# Fitting an antibody Fv to a helical DUF1127 protein

A surface that mixes greasy side chains with charges of both signs poses an awkward chemical problem: a binder must cover the former without stranding the latter away from water. The target here, a DUF1127 domain-containing protein from Rhodobacterales, presented such a surface across its helices and connecting loops. Every structure and binding outcome below was predicted computationally, and none was measured.

Target sequence: MAQVINFPSATTTSGFGHGLFSAIARAVADYRLFLRTLTELRALNDRELRDLGISRYSIREIAYDSVYGR

Starting Fv: VH: QVQLKQSGPGLVQPGGSLSITCTVSGFSLANFNVHWVRQSPGKGLEWLGVIFKDGDSRYNTPFTSRLSINKDNSKSQVFFKMNSLQSNDTAIYYCARVAGKNSILIAYWGQGTLVTVSA VL: DIQMTQSPVILSVSPGERVSFSCRASQSFEPFLHWYQQRTNGSPRLLIKYINQPMSGIPSRFSGSGSGTDFTLSINSVESEDIADYYCQQVTPGTRTFGAGTKLELK

Here is the predicted structure of the unmutated complex.
Amino acid sequence: MAQVINFPSATTTSGFGHGLFSAIARAVADYRLFLRTLTELRALNDRELRDLGISRYSIREIAYDSVYGR
Amino acid sequence: QVQLKQSGPGLVQPGGSLSITCTVSGFSLANFNVHWVRQSPGKGLEWLGVIFKDGDSRYNTPFTSRLSINKDNSKSQVFFKMNSLQSNDTAIYYCARVAGKNSILIAYWGQGTLVTVSA
Amino acid sequence: DIQMTQSPVILSVSPGERVSFSCRASQSFEPFLHWYQQRTNGSPRLLIKYINQPMSGIPSRFSGSGSGTDFTLSINSVESEDIADYYCQQVTPGTRTFGAGTKLELK
Repeated sequence: MAQVINFPSATTTSGFGHGLFSAIARAVADYRLFLRTLTELRALNDRELRDLGISRYSIREIAYDSVYGR
Repeated sequence: QVQLKQSGPGLVQPGGSLSITCTVSGFSLANFNVHWVRQSPGKGLEWLGVIFKDGDSRYNTPFTSRLSINKDNSKSQVFFKMNSLQSNDTAIYYCARVAGKNSILIAYWGQGTLVTVSA
Repeated sequence: DIQMTQSPVILSVSPGERVSFSCRASQSFEPFLHWYQQRTNGSPRLLIKYINQPMSGIPSRFSGSGSGTDFTLSINSVESEDIADYYCQQVTPGTRTFGAGTKLELK
């Protein structure tokens, strides 16, 4: 079964206030995801980090890159 | 240029053993983890395990009793061995390197080795 | 155990159309969700890392999105070279779980 899905276009409101609120909302969501990722990785023991292939000393860099590296 | 080249296809009898050699070039096995993934009609892509740059190995739980991954850094070879194969182990087996020395991302793949288990 | 559900099984579209591939995880482990492309007779190719970050050299028509347990790969104008199977993967400590894949084909 084939399906064409039309995503809702991300319509950027030209008004200063809507654009600013949307940018703030995205920044807050990204920061919360970064903090959650950082916390979850720091809670892993050395074996779990090794299973992921992550050094404990690289956790902040990995968390940052995984959220902001685009 | 990063390359992973795998030994050729295999025909295995039920209960038999599988050995695949993954020969790498363009990087040192001492610096990068290498993963193994298989692809079958029944289960699709399935992660099998990893050999870490320091030589330690980890295996996906269903395979711990019959899978062994080893390497020889000086020969640039990773050795995959699996025992007690059955018909549902028929698959294409891949070795693959992570994107970077500290990366979790599987990015450079071998050409695959078709393994057929038939009665 | 993590289960990854991809839908639909097959997408059949005309060139130039926008398409999306759905991936649902049974448990959340953001942002360790990646997308792979596999062309006929080819090895898997890492396409999108960490939900929404295209790998170097991936055309701009590919994008990823999602959060929690629901993730989407999108192609905004399908080209013939995009005919392939598409897989999502979630990485967790101790394992990596792939979805069953979605086949993209052209009408």

Numbering is sequential along each chain. Antibody residues carry VH or VL, and all others belong to the target. Each mutant was built on, and compared with, the baseline, the best design up to that point.

## The VL loops and the helical face

With VL Phe32Met in CDR-L1 and VL Arg96Ile in CDR-L3, the complex was predicted to be more loosely bound. The aromatic ring had rested against Thr37, Leu41 and Ile62, whereas the arginine only grazed Leu52. The mutant could not be placed reliably, and neither edit could be singled out.

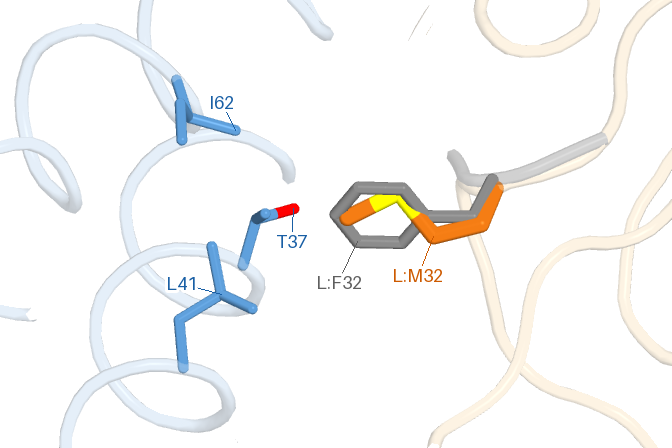
VL Phe32Met near Thr37, Leu41 and Ile62, with the old side chain gray, the new one orange and target residues blue. The close-ups each come from a single predicted structure, whose polar contacts are dashed; the text counts only contacts that most of the models share.

For the CDR-L1 pair VL Pro31Val and VL Phe32Val, modelled binding was weaker than the baseline's. The proline had lain against Thr37 and Ser66. No dependable pose emerged, though valine plausibly lacked the reach to span the phenylalanine's patch.

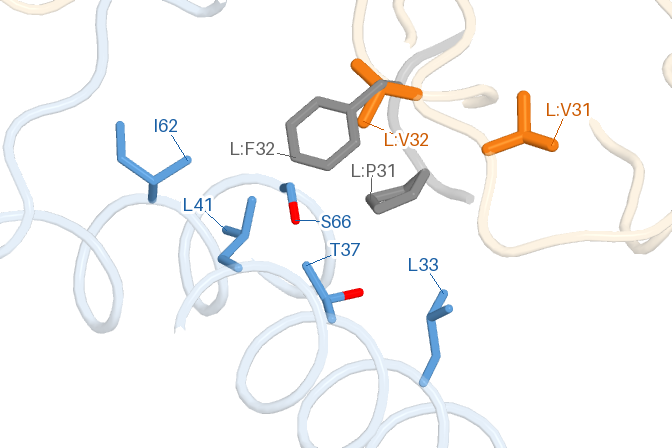
VL Pro31Val and VL Phe32Val laid onto the earlier pose, with Leu33, Thr37, Leu41, Ile62 and Ser66.

VL Tyr50His in CDR-L2 and VL Pro93Arg in CDR-L3 produced weaker predicted binding. The tyrosine had leaned on Ser66, and the proline had nestled among Leu44, Glu48 and Leu52. A long, charged side chain might sit badly between leucines, but the new pose was too uncertain to tell.

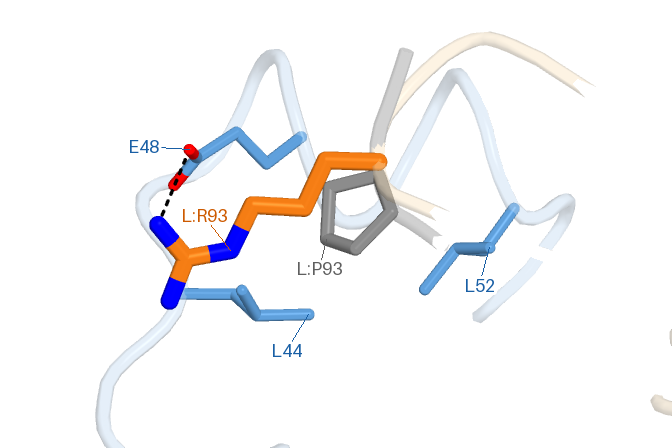
VL Pro93Arg with Leu44, Glu48 and Leu52.

With VL Asn52Arg in CDR-L2, the modelled complex seemed more tightly bound. The asparagine had merely brushed Arg70. Arginine formed a salt bridge with Asp30 and a hydrogen bond to the Val67 backbone, so its length and charge apparently recruited partners that had gone unused. This mutant became the baseline.

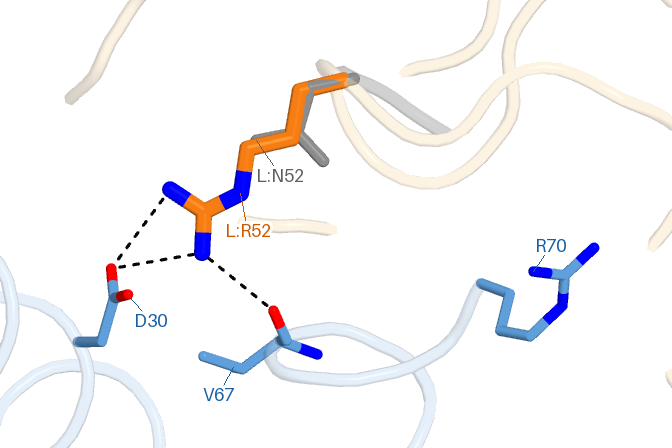
VL Asn52Arg with Asp30, Val67 and Arg70.

## CDR-H2 and the charges at Arg50 and Asp51

Computed binding for VH Asp54Tyr with VH Arg58Ser fell below the baseline's. The aspartate had paired with Arg50, and the arginine with Asp51, albeit close to the like charges of Arg47 and Arg50. Tyrosine found no steady partner, serine hardly reached the target, and VL Arg52 lost its new bonds too. Any relief from repulsion seemed outweighed by the missing salt bridges.

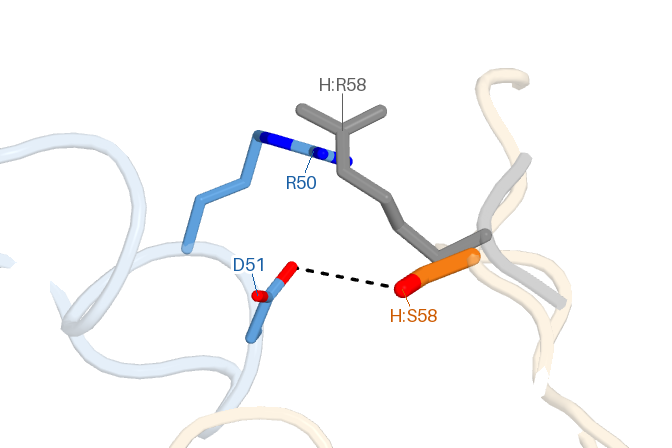
VH Arg58Ser with Arg50 and Asp51.

## The leucine-lined patches

VL Phe32Met alone gave weaker predicted binding. Methionine kept Leu41 but let go of Thr37 and Ile62, and the bond from VL Arg52 to Val67 disappeared. A flexible chain was apparently a poor substitute for a broad, rigid ring.

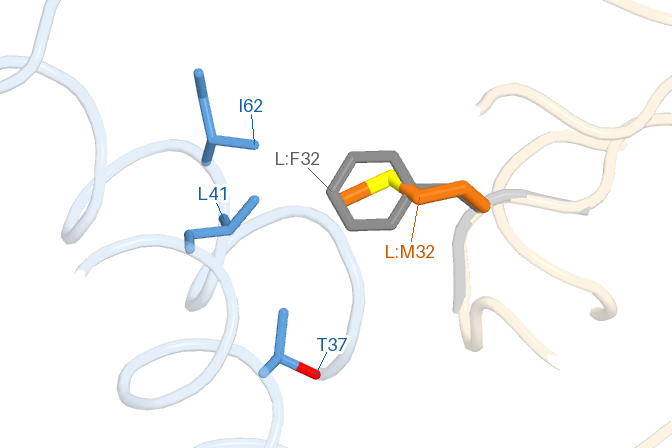
VL Phe32Met with Thr37, Leu41 and Ile62.

With VL Pro93Leu, the complex was predicted to be far more loosely bound, and no credible pose replaced the proline's fit against Leu44, Glu48 and Leu52. Being hydrophobic was not enough. Proline's compactness, or its restraint on the CDR-L3 backbone, probably mattered.

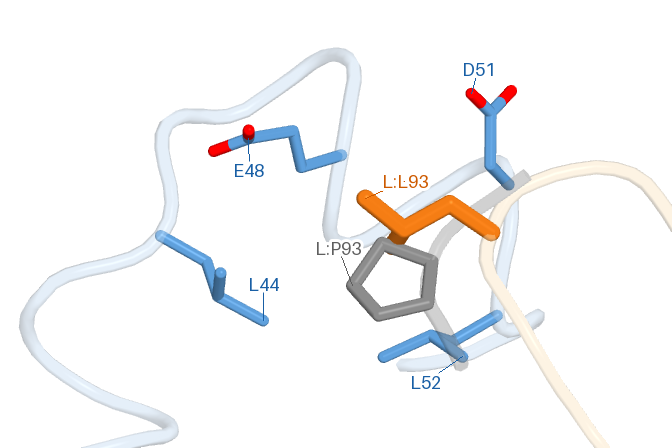
VL Pro93Leu with Leu44, Glu48, Asp51 and Leu52.

## CDR-H3 and the loop around Gly53

For VH Gly100Lys with VH Lys101Arg, modelled binding was stronger than the baseline's. Neither position had held a steady contact, and afterwards only the arginine skimmed Gly53. The gains lay elsewhere: VH Asn102 bonded to the Ser55 backbone, VH Ser103 made a main-chain hydrogen bond with Gly53, and VH Phe52 met Asp51. The pair may have reshaped CDR-H3, and both edits were carried forward.

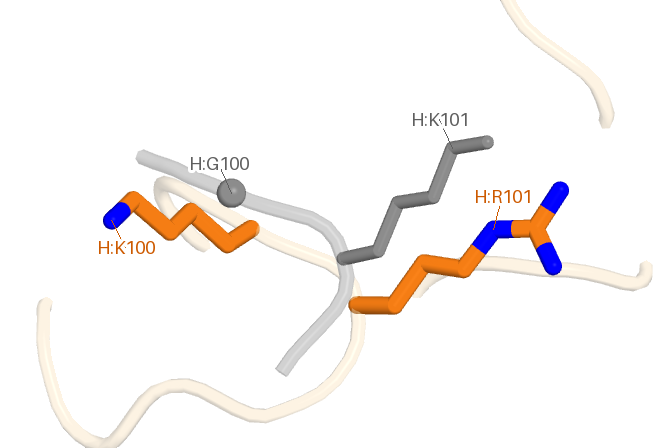
VH Gly100Lys and VH Lys101Arg, with no target residue close enough to draw.

VH Ser103Asn left predicted binding essentially unaltered. In place of serine's bond to Gly53, asparagine bonded to the backbones of Asp51 and Leu52 and lay against Leu52 and Gly53. However, VH Asn102 lost Ser55 and VH Ile104 lost Leu52. It looked like an even trade, and the baseline kept serine.

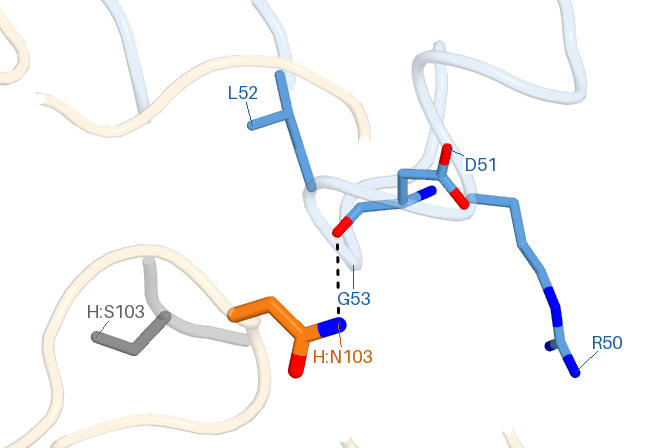
VH Ser103Asn, with the old binder laid onto the new pose, beside Arg50, Asp51, Leu52 and Gly53.

## CDR-H1, CDR-L1 and the neighbouring CDR-H2

With VH Asn33Ile in CDR-H1 and VL Pro31Val in CDR-L1, the modelled complex seemed more tightly bound. Isoleucine, like asparagine, only grazed Gly53, while valine kept Thr37 and Ser66 but gave up Leu33. These local contacts did not explain the gain. More telling, perhaps, VL Phe29 acquired a backbone hydrogen bond to Glu40, and VH Asn102 reached Ile54 and bonded to Ser58. Both edits entered the baseline.

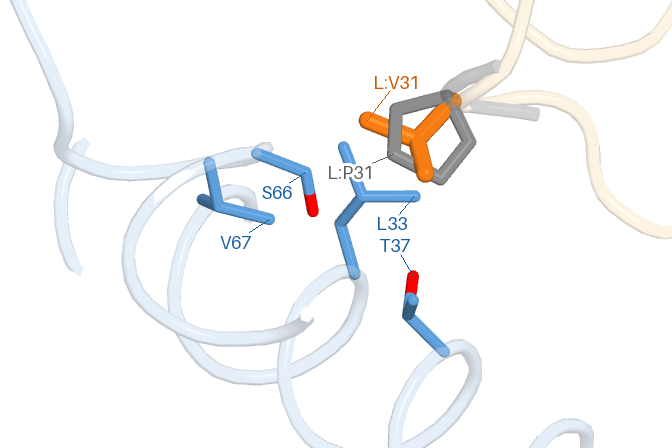
VL Pro31Val with Leu33, Thr37, Ser66 and Val67.

Computed binding for VH Phe52Gly in CDR-H2 with VL Phe29Ile in CDR-L1 was far weaker than the baseline's. The VH ring had covered Arg50 and Asp51, and the VL ring Glu40 and Leu44. Neither replacement held a contact, and VL Glu30 ended up near the like charge of Glu40. Losing aromatic surface on both chains probably unseated the Fv.

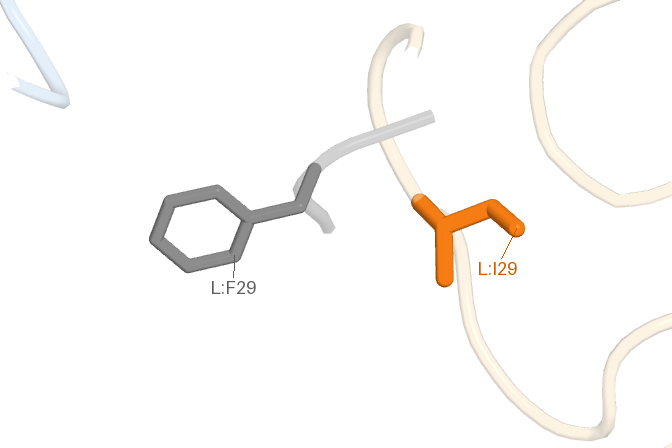
VL Phe29Ile, with the old binder laid onto the new pose and no target residue close enough to draw.

VH Ile33Val with VH Asp54Ser produced much weaker predicted binding. Valine brushed Gly53 as isoleucine had, but serine could not replace the salt bridge to Arg50. VH Asn102 also lost Ile54 and Ser55, and VL Phe29 its bond to Glu40. The missing charge was the likelier cause, though it was never tested alone.

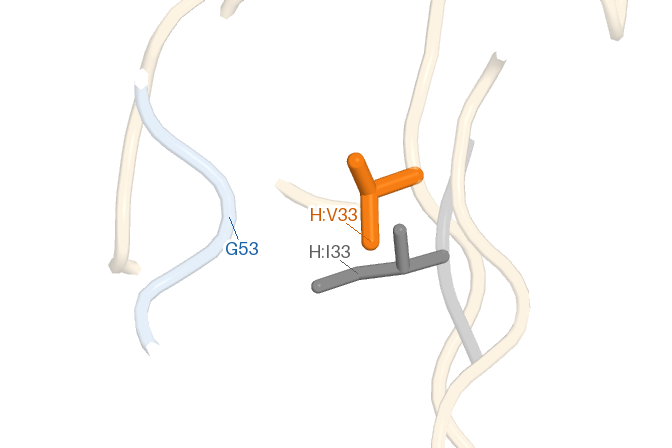
VH Ile33Val with Gly53.

## CDR-L2 and the target's C-terminal end

With VL Tyr50Asn and VL Gln53Tyr, the complex was predicted to be far more loosely bound. Asparagine stayed against Ser66 and bonded to its backbone. The new tyrosine, however, abandoned glutamine's hydrogen bonds to the backbones of Asp65, Ser66 and Gly69 for contacts with Asp30, Leu33 and Val67. VH Asn102 moved to Ile62, Asp65 and Ser66, suggesting a shifted pose that the new bonds could not pay for.

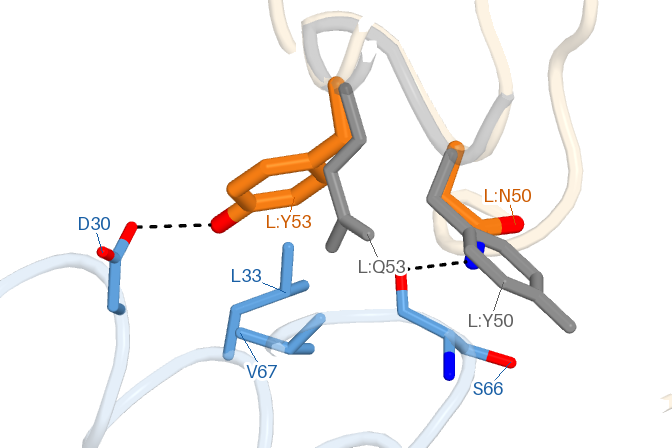
VL Tyr50Asn and VL Gln53Tyr, with the old binder laid onto the new pose, beside Asp30, Leu33, Ser66 and Val67.

For VH Asp56Glu in CDR-H2 with VL Tyr50Phe, modelled binding was weaker than the baseline's. Glutamate preserved the salt bridge to Arg50 and phenylalanine the contact with Ser66, yet VL Phe29 came away from Glu40 and Leu44. A longer acid or a missing hydroxyl may have nudged the Fv, but the local contacts offered no explanation.

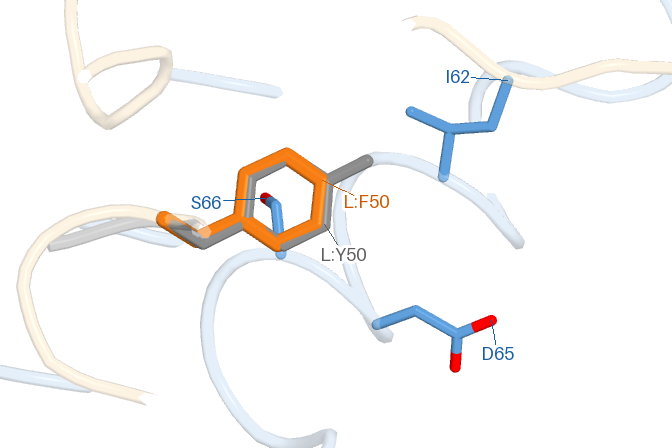
VL Tyr50Phe with Ile62, Asp65 and Ser66.

VL Pro54Arg in CDR-L2 with VL Pro93Thr in CDR-L3 gave weaker predicted binding. Where the first proline had scarcely met Arg70, arginine set one positive charge beside another. Threonine retained Leu44, Glu48 and Leu52, so repulsion or lost backbone rigidity could have been responsible.

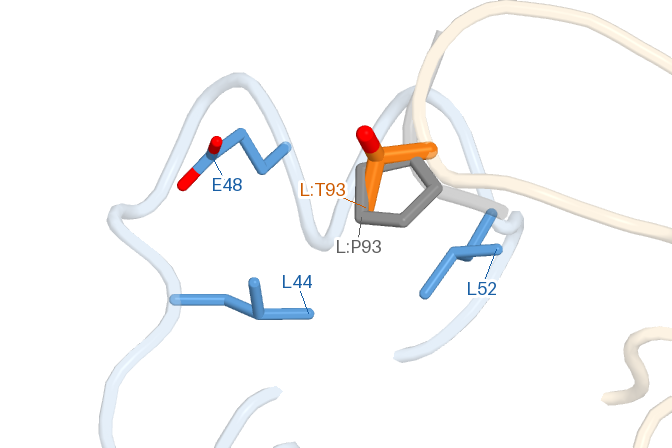
VL Pro93Thr with Leu44, Glu48 and Leu52.

## Across the VH and VL contact surfaces

With VH Phe52Ser, the modelled complex seemed far more loosely bound. Serine lost the ring's hold on Arg50 and Asp51, and VL Phe29 left Glu40 and Leu44, despite a new salt bridge between VH Lys100 and Asp65. This single edit suggested that the ring helped position the whole Fv, consistent with the earlier glycine mutant.

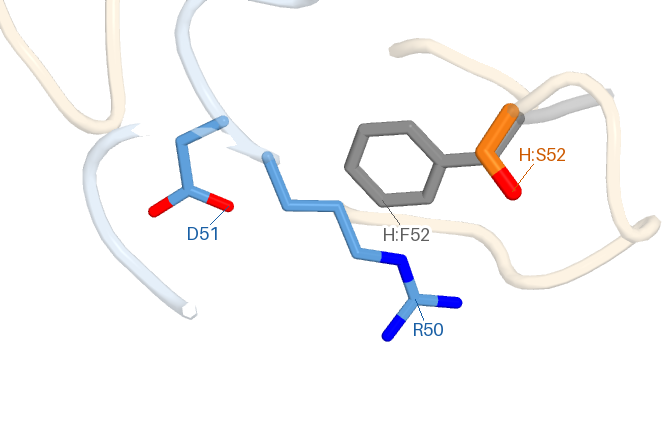
VH Phe52Ser with Arg50 and Asp51.

Computed binding for VL Arg52Phe with VL Pro93Phe was far below the baseline's, and the pose was unresolved. Phenylalanine could not supply arginine's bonds to Asp30 and Val67, and it probably crowded the proline's niche among Leu44, Glu48 and Leu52. The two effects could not be separated.

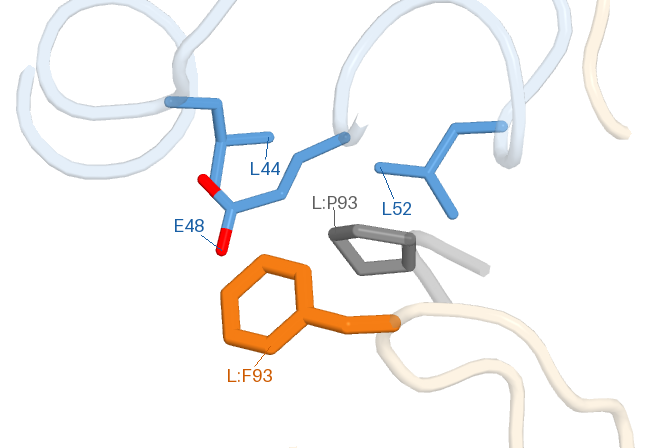
VL Pro93Phe with Leu44, Glu48 and Leu52.

VL Val31Gln in CDR-L1 produced weaker predicted binding. Glutamine turned valine's nonpolar contacts with Thr37 and Ser66 into hydrogen bonds and reached Leu33. But VL Phe29 lost its bond to Glu40, VL Glu30 approached that acid, and VH Asn102 lost Ile54 and its bond to Ser58. The longer side chain seemed to gain locally at its neighbours' expense.

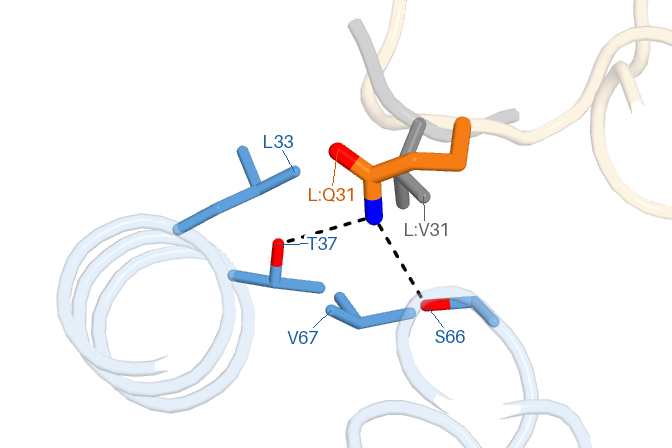
VL Val31Gln with Leu33, Thr37, Ser66 and Val67.

## What this target asks of a binder

The best design carried VH Asn33Ile, VH Gly100Lys, VH Lys101Arg, VL Pro31Val and VL Asn52Arg. It was predicted to bind far better than the starting Fv, with a confidently modelled interface.

Final Fv: VH: QVQLKQSGPGLVQPGGSLSITCTVSGFSLANFIVHWVRQSPGKGLEWLGVIFKDGDSRYNTPFTSRLSINKDNSKSQVFFKMNSLQSNDTAIYYCARVAKRNSILIAYWGQGTLVTVSA VL: DIQMTQSPVILSVSPGERVSFSCRASQSFEVFLHWYQQRTNGSPRLLIKYIRQPMSGIPSRFSGSGSGTDFTLSINSVESEDIADYYCQQVTPGTRTFGAGTKLELK

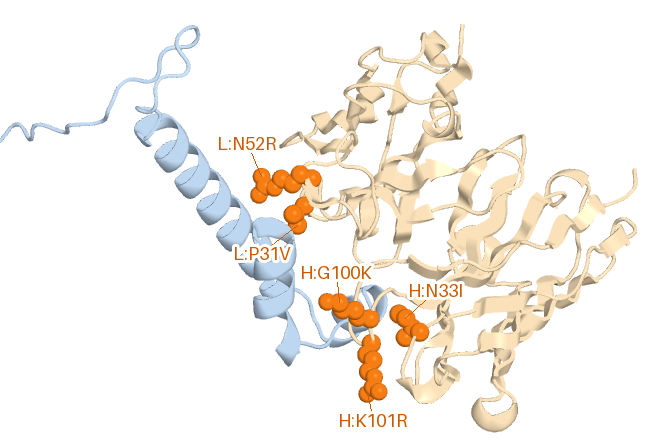
The whole final complex, with the target pale blue, the binder pale orange and side chains that differ from the start as orange spheres.

The predictions favored aromatic rings at VH 52, over Arg50 and Asp51, and at VL 32, across Thr37, Leu41 and Ile62. They favored compact side chains at VL 31 and VL 93, with proline at the latter, and arginine at VL 52 to reach Asp30 and Val67.

With less certainty, since these were changed only in pairs, they favored keeping VH Asp54 and VH Asp56 against Arg50, VH Arg58 against Asp51, VL Phe29 at Glu40 and Leu44, and VL Tyr50 and VL Gln53 along the target's C-terminal end. Hydrogen bonds from VH Asn102 and VH Ser103 to the stretch from Gly53 to Ser58 accompanied the predicted gains.

The models argued against shrinking the aromatic anchors, putting bulk at VL 93, removing salt bridges, or bringing like charges near Glu40 and Arg70. A new hydrogen bond was of little predicted value when it displaced contacts elsewhere.